# Designing a minibinder against the host nuclease inhibitor GamL

The target, GamL from Yersiniaceae: MNPHMNYDRTEDVQESKAAYQQARNEWIRDKADELAKKWPEQLSTFANPFLRVSLGLYDDESQDAYAEMVEKLCIAQATKQAIDNEWMNGTFREVA

The starting binder, 94 residues long: MSARKRQLFIKAGIGRLFLEFLREKAEAIEDEEEREEILREIDEAEEELEDYVREEGLETPEEPSDNAEDILVEIFLRIWEILEKIRRILAAQS

Folding the sequences together gives this model.
Amino acid sequence: MNPHMNYDRTEDVQESKAAYQQARNEWIRDKADELAKKWPEQLSTFANPFLRVSLGLYDDESQDAYAEMVEKLCIAQATKQAIDNEWMNGTFREVA
Amino acid sequence: MSARKRQLFIKAGIGRLFLEFLREKAEAIEDEEEREEILREIDEAEEELEDYVREEGLETPEEPSDNAEDILVEIFLRIWEILEKIRRILAAQS
Repeated sequence: MNPHMNYDRTEDVQESKAAYQQARNEWIRDKADELAKKWPEQLSTFANPFLRVSLGLYDDESQDAYAEMVEKLCIAQATKQAIDNEWMNGTFREVA
Repeated sequence: MSARKRQLFIKAGIGRLFLEFLREKAEAIEDEEEREEILREIDEAEEELEDYVREEGLETPEEPSDNAEDILVEIFLRIWEILEKIRRILAAQS
């Protein structure tokens, strides 16, 4: 009997958990990218130009802050969907 | 103003713009009861955002709390949920 085979049983369990978590993270990222397409790419699309100007939201820094916030929101929403899927169906993936 | 605080202030302003965008979208809701419910949710999110700006001291020299970013993400998730409701209502109308 190969002693490394017995040792590998514990490593297989840890590798399965890591593989699950990696697949879950990839699904979340892909879902978040999909969700992000539902948001306007440009901050200027939320066109109240007087409000934008009065709040100082017309430069590249504001556009970058917008893009970062959309990314964070989409990650948070995709994570919530993964958790809901796991609760309902036993997997982070959507059931067809 | 610190770089961290400047970023929070900019993002809070983006939240204000987004809430006005939602009000404009809500005008397309044909059912008066649904439209009024959505507008009430938008009003509540706006109040929460303005309370956040005051409580975190974003218009003062004070440093925001350690969890200020997480709180702001929660407010934007609420705003996102309102957007999704509007989208579902409008899709059902067409």

The site on GamL was largely hydrophobic. Its loops supplied Trp39, Phe46 and Leu57, and its helices supplied Leu43, Leu51, Leu55, Ala65, Tyr66, Met69 and Leu73. Among these lay the charged side chains of Lys38, Glu61, Glu68, Lys72 and Lys80. The binder met this surface with helix 1, from Arg6 to Phe21, and helix 3, from Leu72 to Arg87.

All structures and changes in binding were computed, not measured. Each mutant was made from the best design so far, called the incumbent, and compared with it.

## The contact helices and their flanks

The first mutant combined R6N and G13I in helix 1. With these replacements, the binder was predicted to grip the target less well than the starting design. Binder Arg6 had formed a salt bridge with target Glu61, while binder Gly13 had only grazed target Leu55 and Leu57. The mutant could not be placed reliably on GamL. Asparagine is short and neutral, so losing the salt bridge was a plausible cause, but this pair alone could not separate the two effects.

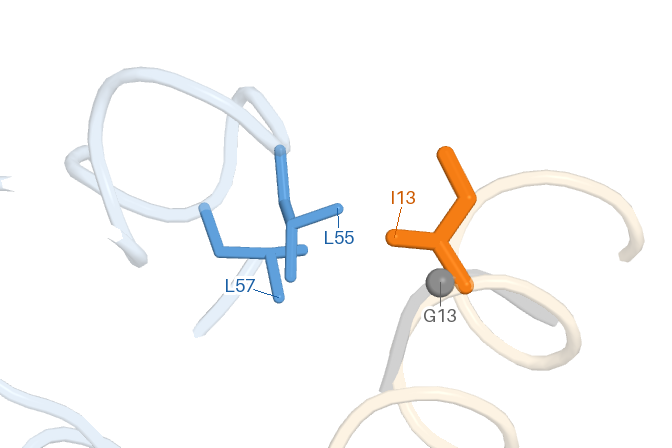
G13I beside target Leu55 and Leu57, with the old side chain in gray, the new one in orange and target residues in blue. Here and below, any dashes link polar atoms that lie close in one sampled model; the description keeps to bonds found in a majority of the models.

Next came L72I with E84A in helix 3, and predicted binding was weaker than the incumbent's. Binder Leu72 had rested against target Met69, whereas binder Glu84 had no consistent partner. Isoleucine branches closer to the backbone than leucine, and alanine removes a charge, but no dependable bound structure emerged to show which mattered.

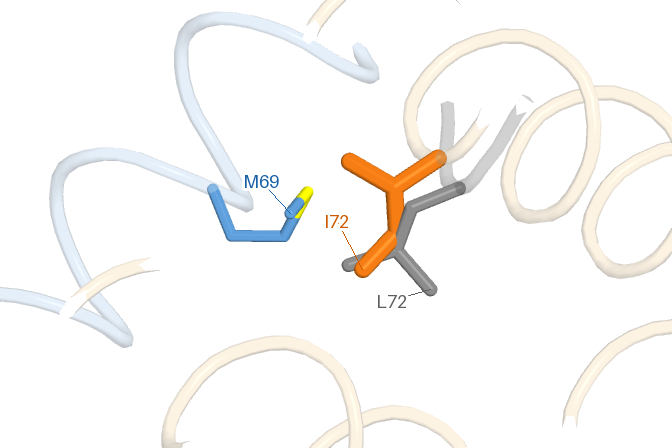
L72I beside target Met69.

The binder with L17P and E24G was a weaker predicted hit than the incumbent. Binder Leu17 had nestled among target Leu43, Leu51, Arg52 and Leu57, while binder Glu24 had made no lasting contact. The mutant's position on the target was uncertain. Proline lacks the backbone hydrogen that a helix uses for bonding, and glycine adds flexibility, so either could have unsettled helix 1.

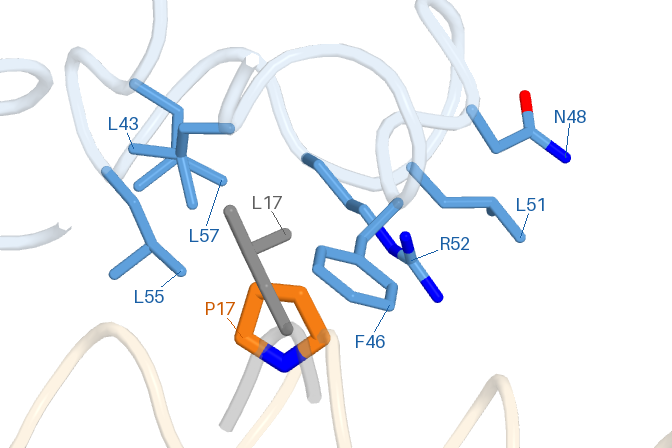
L17P among target residues including Leu43, Phe46, Leu51, Arg52 and Leu57.

Introducing R6N with L17Y lowered predicted binding, so the starting design remained the incumbent. Again the complex could not be modelled with confidence. The binder had given up its charge opposite target Glu61 and put a bulky ring with a polar tip where leucine had fitted beside target Leu43 and Leu57. Either change might have been responsible.

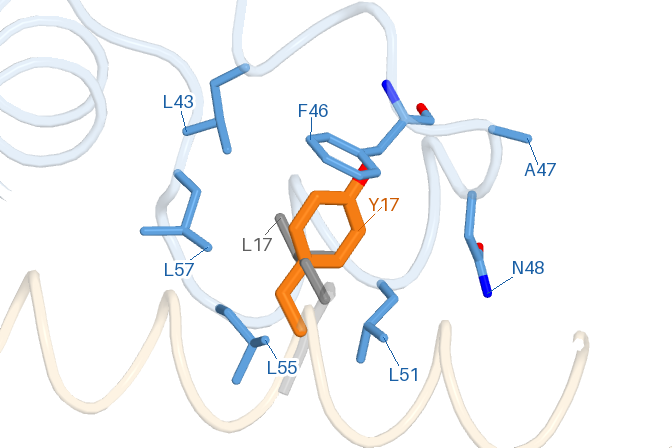
L17Y among target residues including Leu43, Phe46, Leu51 and Leu57.

With L19I in helix 1, the binder was predicted to grip the target better, and this mutant became the incumbent. Neither side chain at position 19 touched GamL consistently. Contacts shifted around target Met69, however, which gained binder Ile14 and Phe18 as partners and lost binder Lys11 and Leu72. The replacement may have acted indirectly, by adjusting how the helices sat against the target.

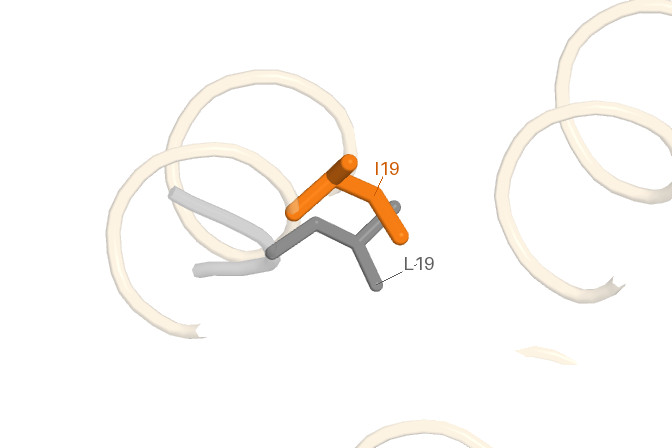
L19I, with no target residue near enough to be drawn.

## Along the binding face of helix 1

The K11I mutant was assessed next, and its computed binding was far weaker than the incumbent's. Binder Lys11 had lain against target Ala65 and formed a salt bridge with target Glu68, although it also approached the like charge of target Lys72. The isoleucine version found no convincing placement. Losing the salt bridge probably outweighed any relief from repulsion.

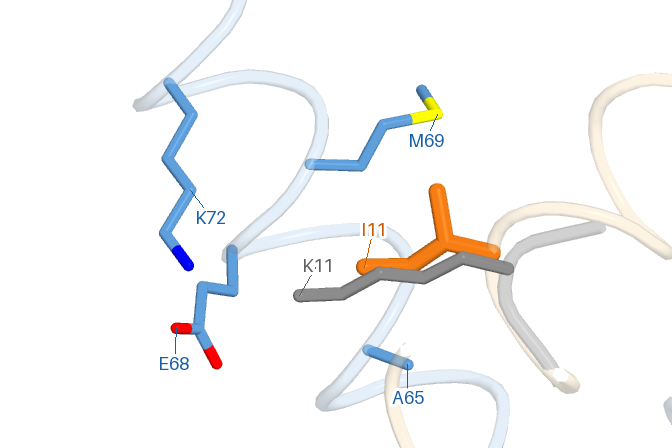
K11I near target Ala65, Glu68, Met69 and Lys72.

The binder with G13I as its only new replacement was a comparable hit in the predictions, and the incumbent stayed. Where glycine had skimmed the surface, isoleucine pressed against target Leu55. Elsewhere, binder Leu77 picked up a contact with target Ala76, and binder Leu17 lost one with target Arg52. There seemed to be room for a larger side chain but little reward. This also cast suspicion on R6N in the first mutant, although that design had lacked L19I.

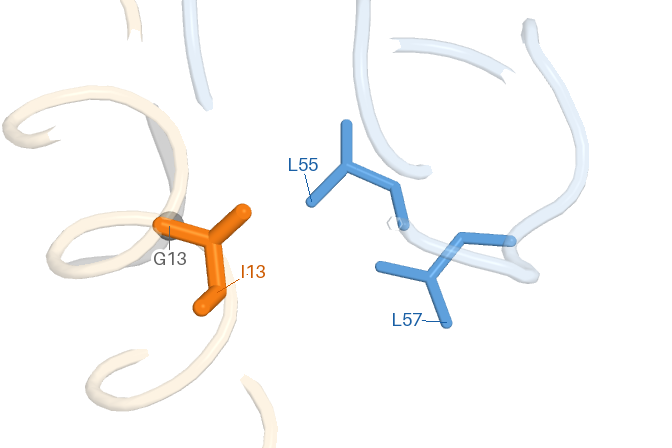
G13I next to target Leu55 and Leu57.

Introducing L17E sharply lowered predicted binding. In the incumbent, binder Leu17 had been surrounded by target Leu43, Phe46, Leu51, Arg52 and Leu57, and with glutamate there was no trustworthy bound arrangement. Burying a carboxylate among mostly nonpolar groups costs it its surrounding water, and the target's arginine apparently could not compensate.

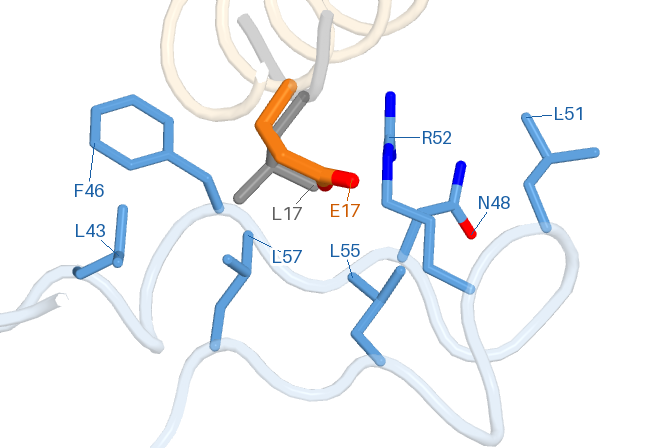
L17E among target residues including Leu43, Phe46, Leu51, Arg52 and Leu57.

With R6Y, the binder was expected to grip the target far worse. Binder Arg6 had both lain along target Glu61 and paired with its charge, and the tyrosine mutant could not be positioned reliably. Tyrosine offers bulk but no positive charge. Together with the mutants containing R6N, this suggested that the salt bridge mattered.

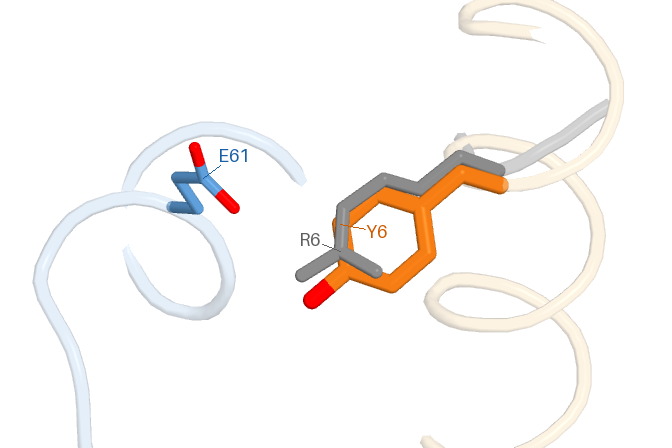
R6Y opposite target Glu61.

For the F21N mutant, predicted binding was far stronger than the incumbent's, and the replacement was carried forward with L19I. Binder Phe21 had leaned on target Phe46. Asparagine kept that contact and added a hydrogen bond to the backbone of the same residue. Loops often leave backbone groups free for a partner, so a small amide may have suited this spot better than an aromatic ring. The gain came even though binder Arg87 lost its hydrogen bond to the backbone of target Lys38.

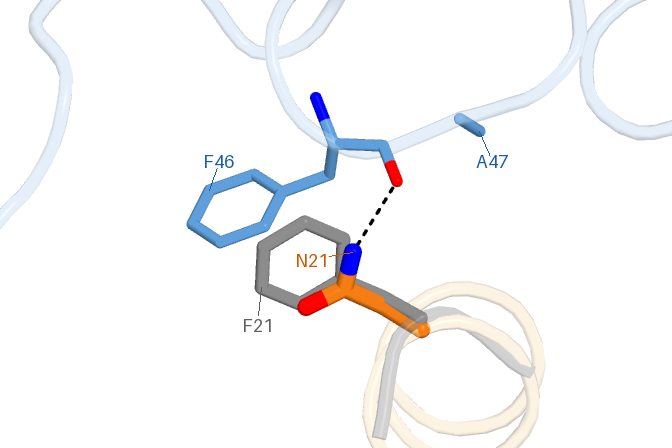
F21N beside target Phe46 and Ala47.

The binder with R16L was a far weaker predicted hit than the new incumbent. Both arginine and leucine lay against target Leu55. In helix 3, binder Glu69 gained a salt bridge with target Lys72 but also came near the like charge of target Glu68. These contacts did not explain so large a loss.

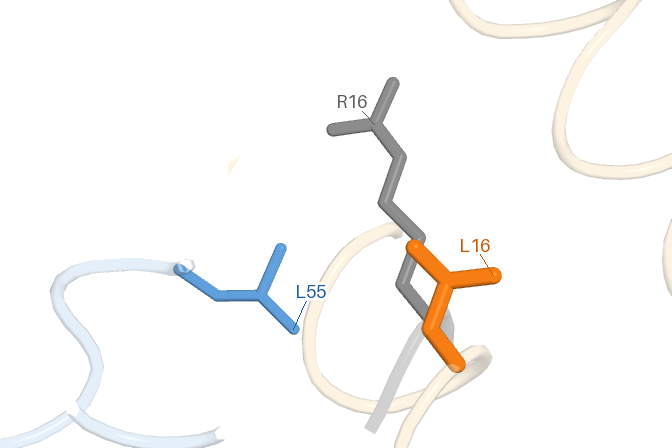
R16L next to target Leu55.

## Helices 1 and 3 opposite target Glu61 to Lys80

Introducing E81K in helix 3 lowered computed binding. Binder Glu81 had only brushed target Lys80, and lysine now placed a positive charge near that positive side chain. Repulsion was the likely cause, since charges can act on each other without close packing.

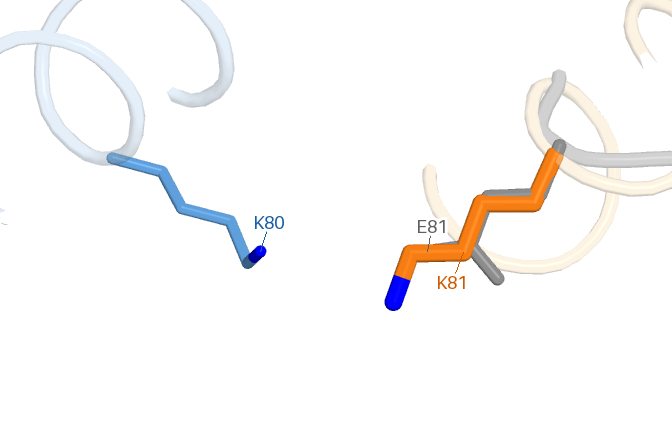
E81K opposite target Lys80.

With Q7R in helix 1, the binder was predicted to grip the target about as well as before, and the replacement was not kept. Binder Gln7 had made only glancing contact with target Glu61, Ala65 and Glu68, whereas arginine settled against Ala65 and formed a salt bridge with Glu68. Target Met69 exchanged binder Phe18 for binder Leu72, and target Lys72 met binder Glu69 while no longer lying close to binder Lys11. The new bridge perhaps added little because Lys11 already paired with the same glutamate.

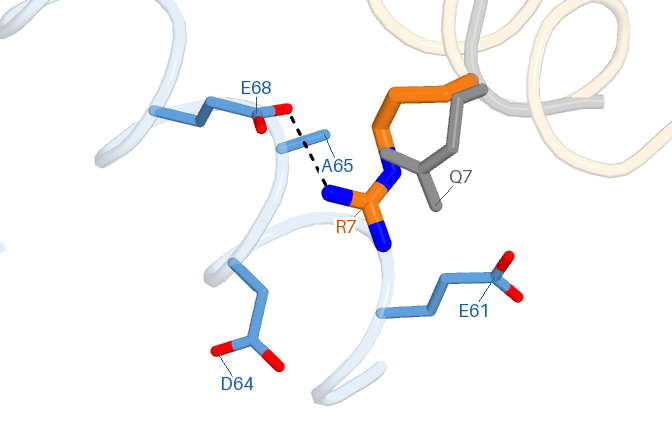
Q7R near target Glu61, Asp64, Ala65 and Glu68.

The next mutant joined F76L and W80I in helix 3, and its modelled binding was weaker than the incumbent's. Binder Leu76 kept the phenylalanine's contacts with target Met69 and Leu73. Binder Trp80 had spanned target Leu35, Trp39, Leu73, Cys74 and Gln77, but isoleucine reached only Trp39 and Leu73. Binder Glu69 also paired with target Lys72 while approaching target Glu68. Losing the broad indole surface seemed the likelier cause, though neither replacement was tried alone.

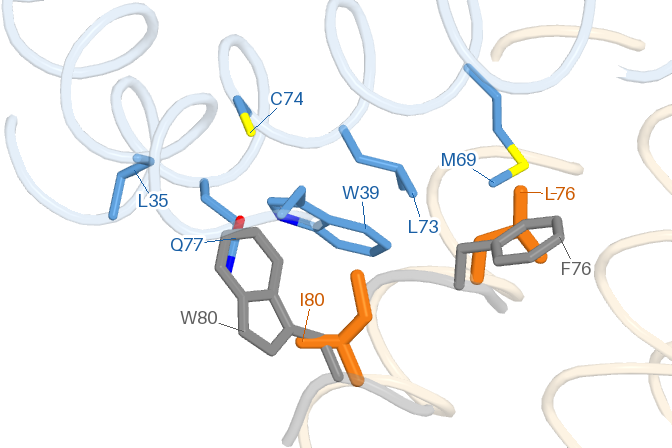
W80I and F76L with target Leu35, Trp39, Met69, Leu73, Cys74 and Gln77.

The binder with K11D in helix 1 was predicted to be a far weaker hit. No reliable complex emerged, but aspartate would have set a negative charge where lysine had paired with target Glu68. Any attraction to target Lys72 was apparently insufficient. Both a nonpolar and an acidic replacement had now fared badly, which pointed to a need for a long, positive side chain.

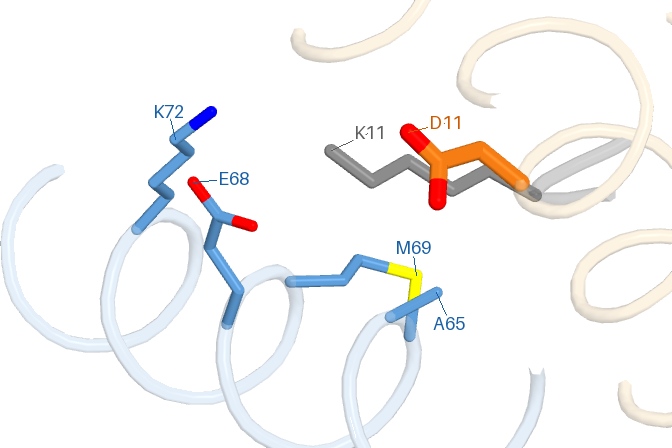
K11D near target Ala65, Glu68, Met69 and Lys72.

Introducing L77W in helix 3 greatly lowered predicted binding. Binder Leu77 had touched target Leu73 and Gln77. Tryptophan left Leu73, lay against target Gln77 and Lys80, and formed a hydrogen bond to the glutamine. Meanwhile binder Trp80 lost its contacts with target Leu73 and Cys74. The new ring may have crowded its neighbour one turn away, trading hydrophobic packing for a less valuable polar contact.

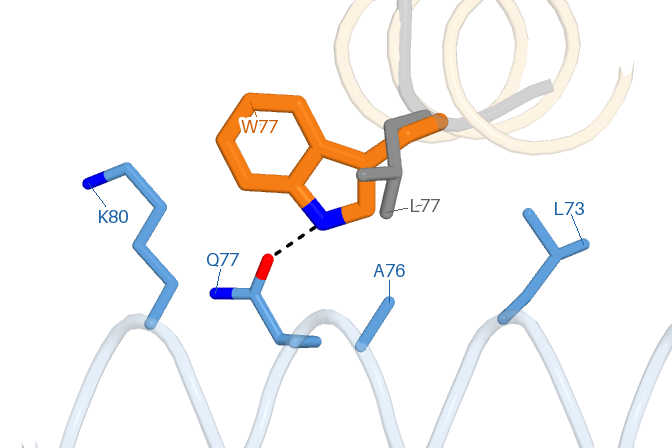
L77W beside target Leu73, Ala76, Gln77 and Lys80.

## The aromatic patch and the ends of the interface

With A3P and F18L in helix 1, the binder was predicted to grip the target better, and both replacements were carried forward. Position 3 had no regular target partner before or after. Binder Phe18 had touched target Trp39, Phe46, Tyr66 and Met69, of which leucine retained Trp39 and Phe46. Binder Glu69 gained packing and a salt bridge with target Lys72, close to target Glu68, but that bridge had also appeared in mutants that fared worse. The contacts therefore gave no clear explanation, and neither replacement could be credited alone.

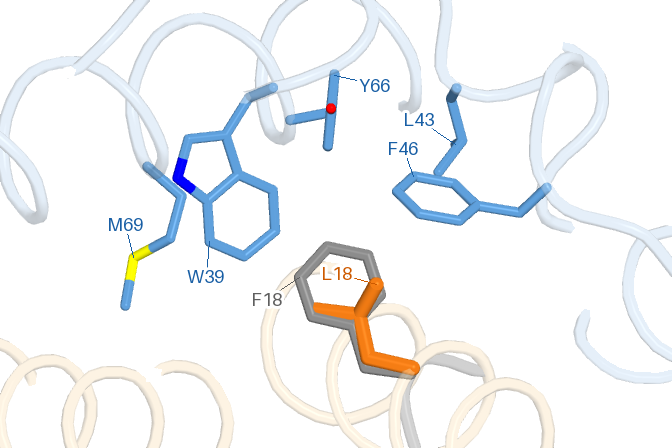
F18L among target Trp39, Leu43, Phe46, Tyr66 and Met69.

When Q7R was combined with R87Q, predicted binding was on par with the incumbent's, and neither was kept. Binder Arg7 again met target Ala65 and paired with target Glu68. Binder Arg87 had been at the limit of contact with target Lys38, and glutamine had no stable partner, while binder Glu84 formed a salt bridge with that lysine. Binder Glu69 also no longer sat near target Glu68. These seemingly favorable charge changes brought no clear benefit, perhaps because water competes for salt bridges at the edge of an interface.

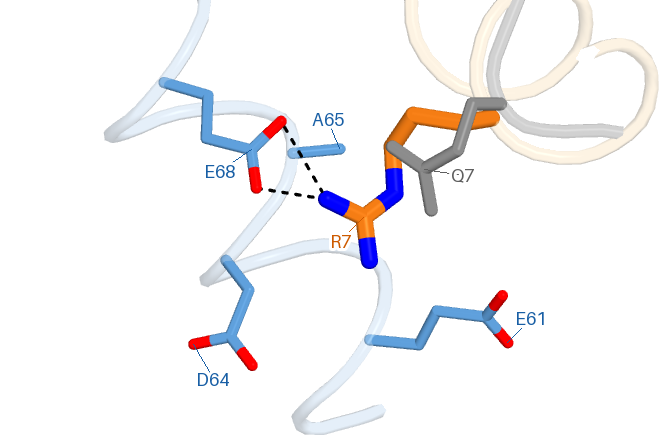
Q7R with target Glu61, Asp64, Ala65 and Glu68.

## What GamL asked of a binder

The best design overall carried A3P, F18L, L19I and F21N. It was predicted to bind far better than the starting design, and its interface was modelled with confidence.

Its sequence: MSPRKRQLFIKAGIGRLLIENLREKAEAIEDEEEREEILREIDEAEEELEDYVREEGLETPEEPSDNAEDILVEIFLRIWEILEKIRRILAAQS

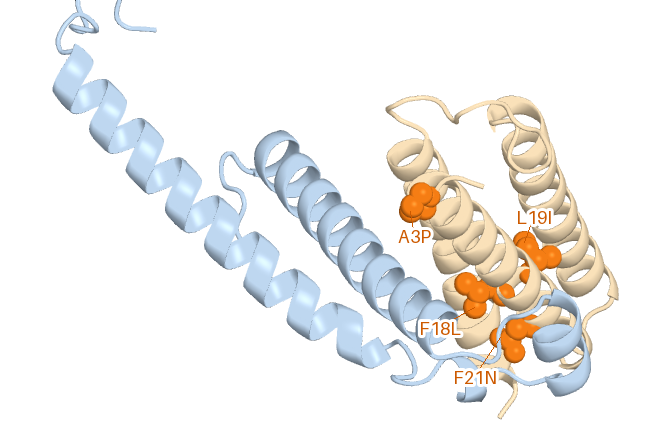
The whole final complex, with the target in pale blue, the binder in pale orange and side chains that differ from the start as orange spheres.

The predictions favored a hydrophobic stripe along binder helix 1. Ile10 and Ile14, which were never varied, covered the area around target Ala65. Binder Leu17 filled the pocket lined by target Leu43, Phe46, Leu51 and Leu57, and leucine sufficed at position 18 against target Trp39 and Phe46. On helix 3, binder Leu72, Val73 and Phe76 covered target Met69. The models preferred a moderately sized leucine at position 77 beside a broad tryptophan at 80, although the latter was tested only in a pair.

Around this core, the predictions favored long, positive side chains on the binder: Arg6 for target Glu61, Lys11 for target Glu68 and, for unclear reasons, Arg16 beside target Leu55. They also favored isoleucine at position 19, off the contact surface, and a small polar asparagine at 21, although its hydrogen bond to target Phe46 was not among the final model's steady contacts.

The changes to avoid, by these predictions, were removing those positive charges, putting an acid at position 17, crowding position 77 and placing lysine at 81 opposite target Lys80. Proline and tyrosine at 17 were also suspect, though each came with another replacement. Extra contacts from positions 7 and 13 were tolerated but left predicted binding about the same.